The target was a Mur ligase family protein from Bacteroidota, possibly just one domain of it. Its site was a largely hydrophobic surface where helices met β-strands.

Target sequence: MREKGVPVISEIELAWRYSKDAKIIAITGSNGKSTTTALTYHIFEQAGLSTAMVGNIGLSYARQVATAPADYYVIEVSSFQLDDIKEFKPNVAILLNITPDHLDRYDYKMENYVASKFRIAMNQTKEDFFIYCADDPEIRNFLAKKTFIQHQYLLRLWNQRKKADSLRMNN

Starting binder, a 68-residue, three-helix minibinder: MSEEKRRELLDKLIREAARIFRGKGRDALEEFLSLLRGIIIIIAPPKSDEEFEAAFEEVRRRLRERLS

All structures and outcomes here were computed by a prediction model, and no binding was measured. Mutations always refer to the binder, and each round modified the running best.

Round 1 tried R26E+L35I. R26 lay against the like-charged target R168, and L35 against target T36. Against the target, the pair made for an essentially unchanged binder in the prediction and was not kept. E26 had no lasting contact, while I35 added target I94. Removing a likely repulsion brought no evident net gain.

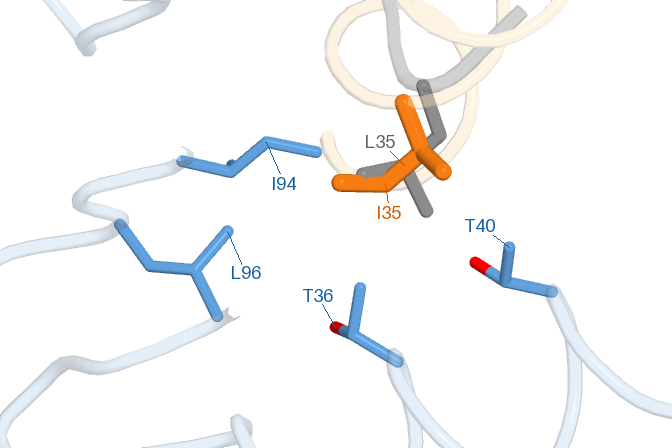
L35I near target T36 and I94, with the old side chain gray, the new one orange and target residues blue. Throughout, dashed lines are the polar contacts of just the one model drawn; the text follows the consensus of the predictions, so the two can differ.

Round 2 tried R26P+I41L+D49P+F52N. R26 adjoined target R168, I41 touched target F129 and Y153, and D49 and F52 both met Y153, the former through a hydrogen bond. Predicted binding afterwards was about the same, so the starting design stayed. L41 preserved its contacts, P26 and P49 made none, and N52 only grazed Y153. Binder E16 gained a hydrogen bond to target H42, perhaps offsetting the losses.

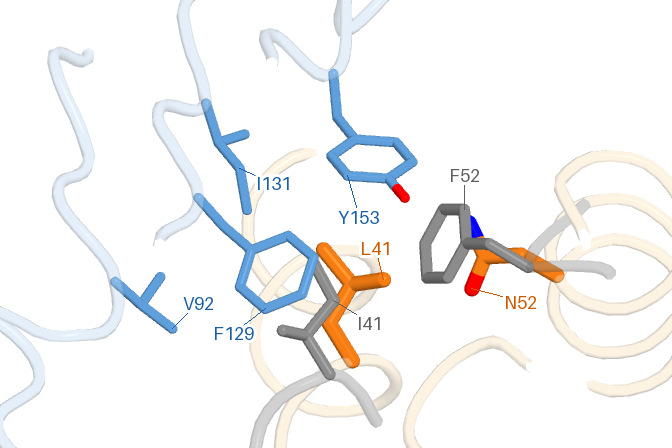
I41L and F52N near target F129 and Y153.

Round 3 tried I42L, where the isoleucine nestled among target K23, I25, F44, Y72 and V92. I42L had no clear effect on predicted binding and was set aside. Leucine kept all but Y72, suggesting that this pocket accepted either branching pattern.

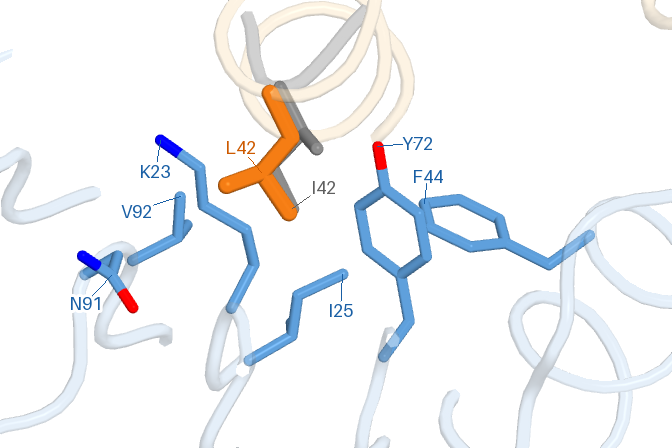
I42L among target I25, F44, Y72 and V92.

Round 4 tried A17R+I20Q+F32M+R64K. I20 touched target H42 and I43, and F32 target L39 and I43, while A17 and R64 only brushed target I43 and L167, respectively. Under these mutations, predicted binding was worse, and they were dropped. The model could not place the binder reliably. Polar side chains beside hydrophobic target I43 may have hurt, but no mutation was isolated.

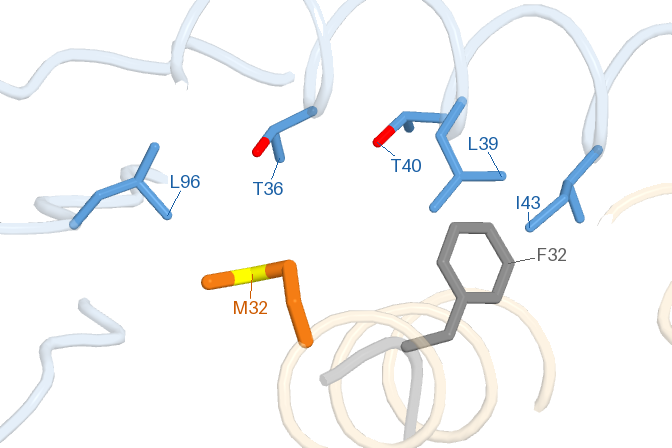
F32M near target L39 and I43.

Round 5 tried K12R+R26P+I39A+F52Q. K12 touched target A47, R26 target R168, I39 target T40 and F44, and F52 target Y153. This set was flagged as probably tighter than the running best in the prediction, and it was carried forward. R12 and Q52 kept their partners, P26 had none, and A39 retained F44. The binder shifted, and its E16 gained a hydrogen bond to target H42. The small alanine may have let helix 2 settle differently, though the credit belonged to the whole set.

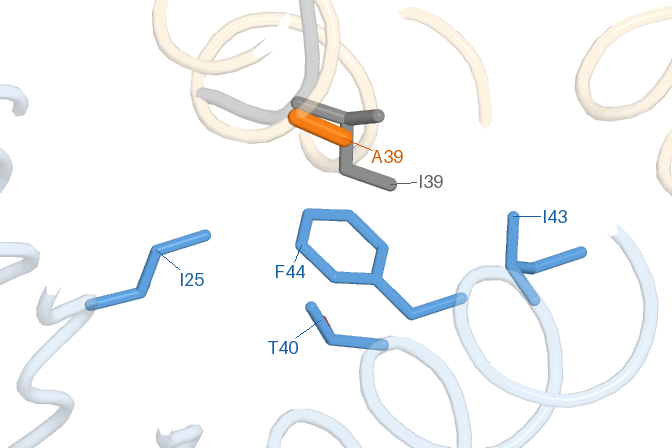
I39A near target T40 and F44.

Round 6 tried I20Y+A39F+I42Y+P46M. I20 met target L39, H42 and I43, A39 target F44, I42 the pocket around F44, and P46 target F129. The combination rendered the binder far less potent at binding in the prediction and was discarded. No dependable placement emerged, plausibly because the aromatic rings overfilled the interface.

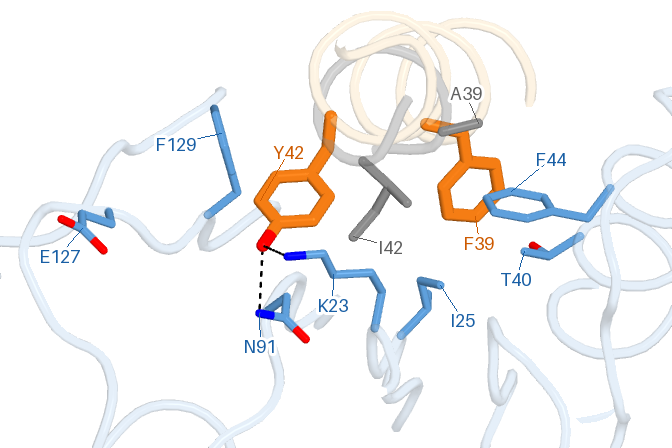
I42Y and A39F near target I25, T40 and F44.

Round 7 tried L35F+A39V, at residues touching target T36 and F44, respectively. Against the target, this made for a worse predicted binder and was not kept. The binder's position became uncertain. Both side chains grew, but the starting design had accommodated isoleucine at 39, so phenylalanine at 35 was perhaps the likelier source of crowding.

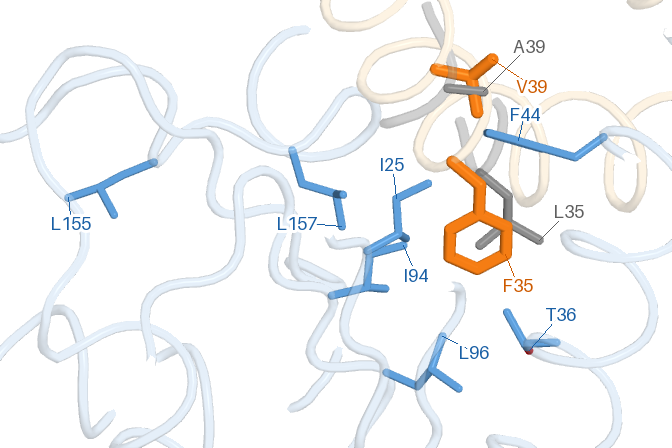
L35F and A39V near target T36, F44 and I94.

Round 8 tried E16N+I41L. E16 hydrogen-bonded to target H42 and touched target I43 and Q46, while I41 met target V92, F129 and Y153. Binding after the pair was predicted to be weaker, and it was dropped. N16 retained only Q46, bonding to its backbone, and L41 traded V92 for target I131. Either mutation could have been responsible.

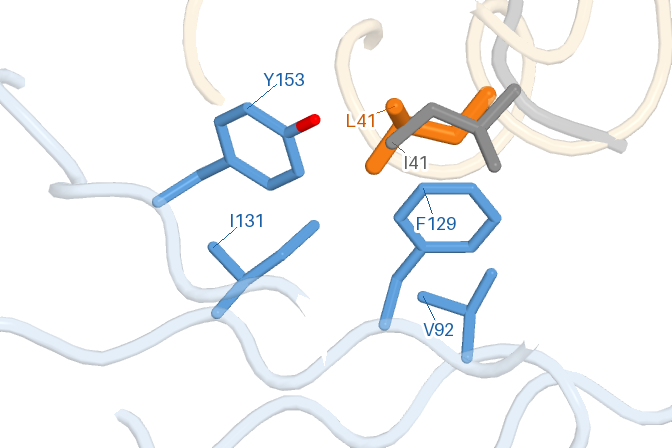
I41L among target V92, F129, I131 and Y153.

Round 9 tried S34R. The serine touched target L155 and R156 and hydrogen-bonded to the latter's backbone. S34R weakened predicted binding and was rejected. The model found no convincing arrangement, perhaps because a long, positive side chain suited the neighborhood of R156 poorly.

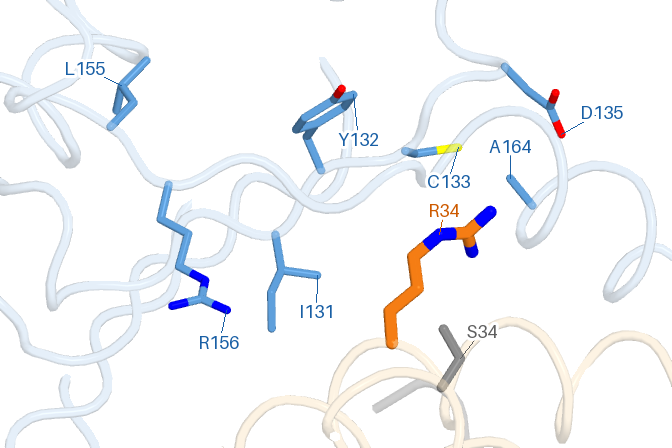
S34R near target L155 and R156.

Round 10 tried I20E, where isoleucine covered target L39, H42 and I43. Under I20E, modelled binding was worse, so isoleucine stayed. Glutamate kept L39 and bonded to H42 but lost I43. The binder shifted, and its E16 and S34 lost their hydrogen bonds. A new polar contact apparently could not replace hydrophobic cover.

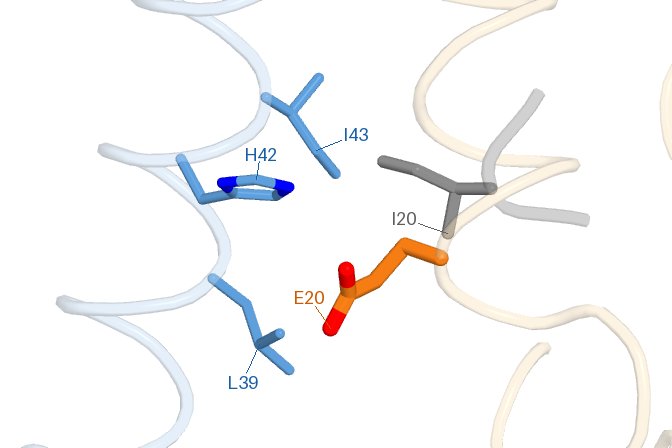
I20E beside target L39, H42 and I43.

Round 11 tried E16A, removing the glutamate that bonded to target H42 and touched target I43 and Q46. E16A was flagged as probably far tighter in the prediction and became the running best. Alanine sat against target I43, Q46 and A47. Binder R12 gained a hydrogen bond to the target G48 backbone, and binder R19 one to Q46. A small, nonpolar residue probably let helix 1 fit more snugly and avoided the cost of burying a charge.

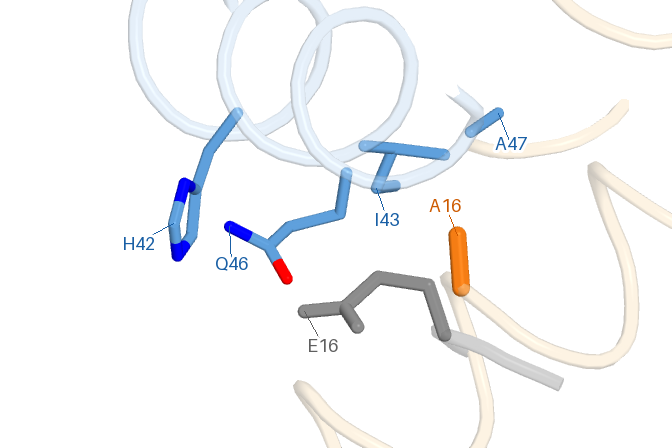
E16A beside target H42, I43, Q46 and A47.

Round 12 tried E31Q+S34Y+L36Y+P46M. E31 touched target L157 and N159, S34 bonded to the target R156 backbone, L36 met target I43, and P46 target F129. The set rendered the binder far less potent at binding in the model and was discarded. Q31 and M46 had no stable partners, Y34 traded R156 for target L155, and Y36 kept I43. The binder moved, possibly displaced by the bulky tyrosines.

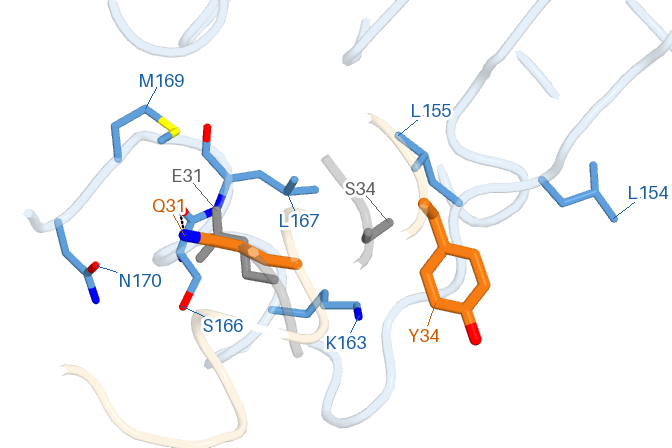
S34Y and E31Q near target L154, L155 and L167.

Round 13 tried L35I+I42T. L35 touched target T36, and I42 met target K23, I24, I25, F44, Y72 and V92. Against the target, the pair made for a better predicted binder and was carried forward. The binder shifted, with I35 keeping T36 and T42 keeping I25, F44 and Y72. Fewer contacts did not explain the gain. L35I had been part of a neutral pair in round 1, which hinted at the smaller threonine without isolating it.

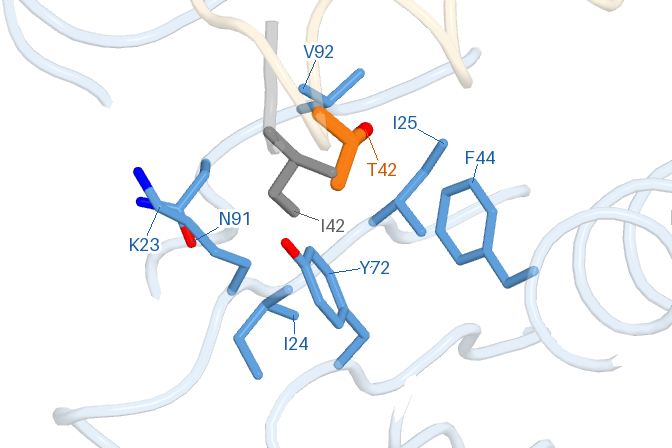
I42T among target I25, F44 and Y72.

Round 14 tried I20P+I35P+I43F+D49G. I20 touched target H42, I43 and Q46, I35 target T36, binder I43 target F44 and Y72, and D49 target Y153. Predicted binding afterwards was far weaker, and the set was dropped. P20 touched only target L39, P35 added target L39 and T40, F43 traded Y72 for target A47 and L49, and G49 lost contact. The binder shifted, and its R12 and R19 lost their bonds to the target backbone. Prolines within helices 1 and 2 may have distorted both.

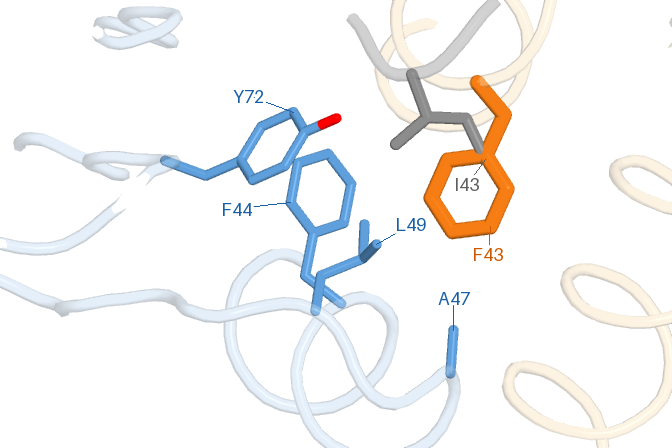
I43F near target F44, A47, L49 and Y72.

Round 15 tried R37S, at an arginine that only skimmed target I131. R37S greatly weakened predicted binding and was rejected. Serine made no lasting contact, the binder moved, and its I41 lost target V92. The contacts left so large an effect unexplained.

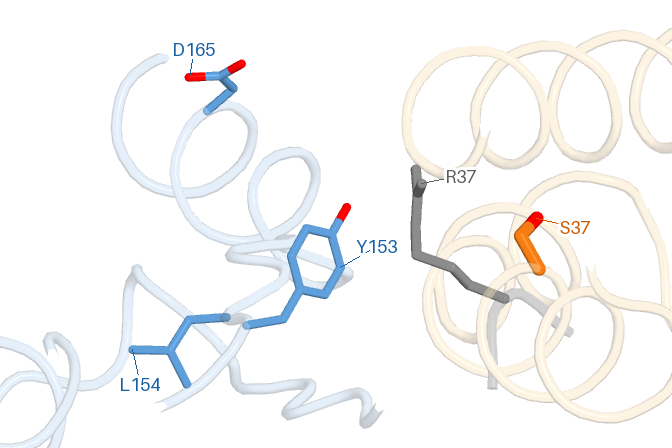
R37S near target Y153, L154 and D165.

Round 16 tried S34D, at a serine that by then had no regular target partner. Under S34D, predicted binding was essentially unaffected, so serine stayed. The binder shifted, and aspartate touched target L155 and R156, bonding to the latter's backbone. A short side chain seemed to be tolerated here, but its extra contacts brought no clear benefit.

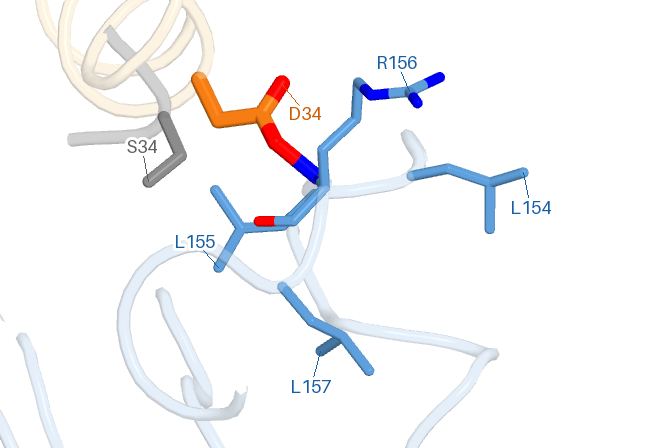
S34D beside target L155 and R156.

The best design came from round 13 and carried K12R+E16A+R26P+L35I+I39A+I42T+F52Q. It was predicted to bind far better than the start, with a confidently modelled interface.

Final sequence: MSEEKRRELLDRLIRAAARIFRGKGPDALEEFLSILRGAIITIAPPKSDEEQEAAFEEVRRRLRERLS

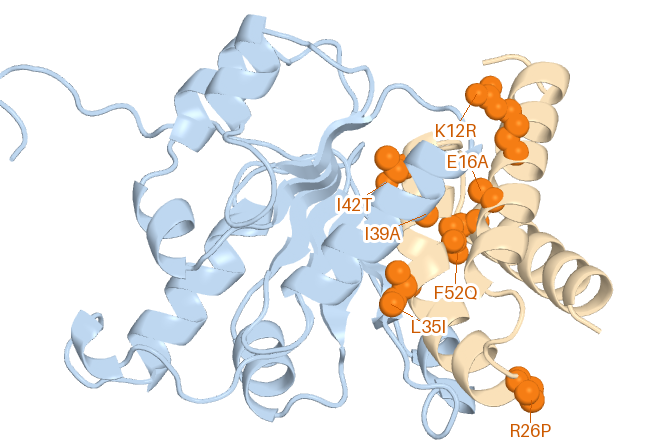
The final complex, with the target pale blue, the binder pale orange and side chains differing from the start as orange spheres.

On helix 1, the predictions favored alanine at 16 against target Q46 and A47, and hydrophobic I20 over target H42 and I43. Binder R12 and R19 supplied hydrogen bonds to the target backbone from Q46 to G48.

On helix 2, they favored keeping F32 and L36 against target I43, I35 against target T36, and I41 against target V92, F129 and I131. Around target F44, the preferred design had small A39 and T42 alongside hydrophobic I43, though neither small residue was tested alone. Beyond that helix, P46 and D49 met target F129 and Y153.

The predictions argued against glutamate at 16 or 20, arginine at 34, and shortening R37 to serine. Less certainly, since these came only in combinations, they disfavored new aromatic residues along helix 2 and prolines at 20 and 35. Overall, they rewarded a compact, mostly hydrophobic face more than additional contacts.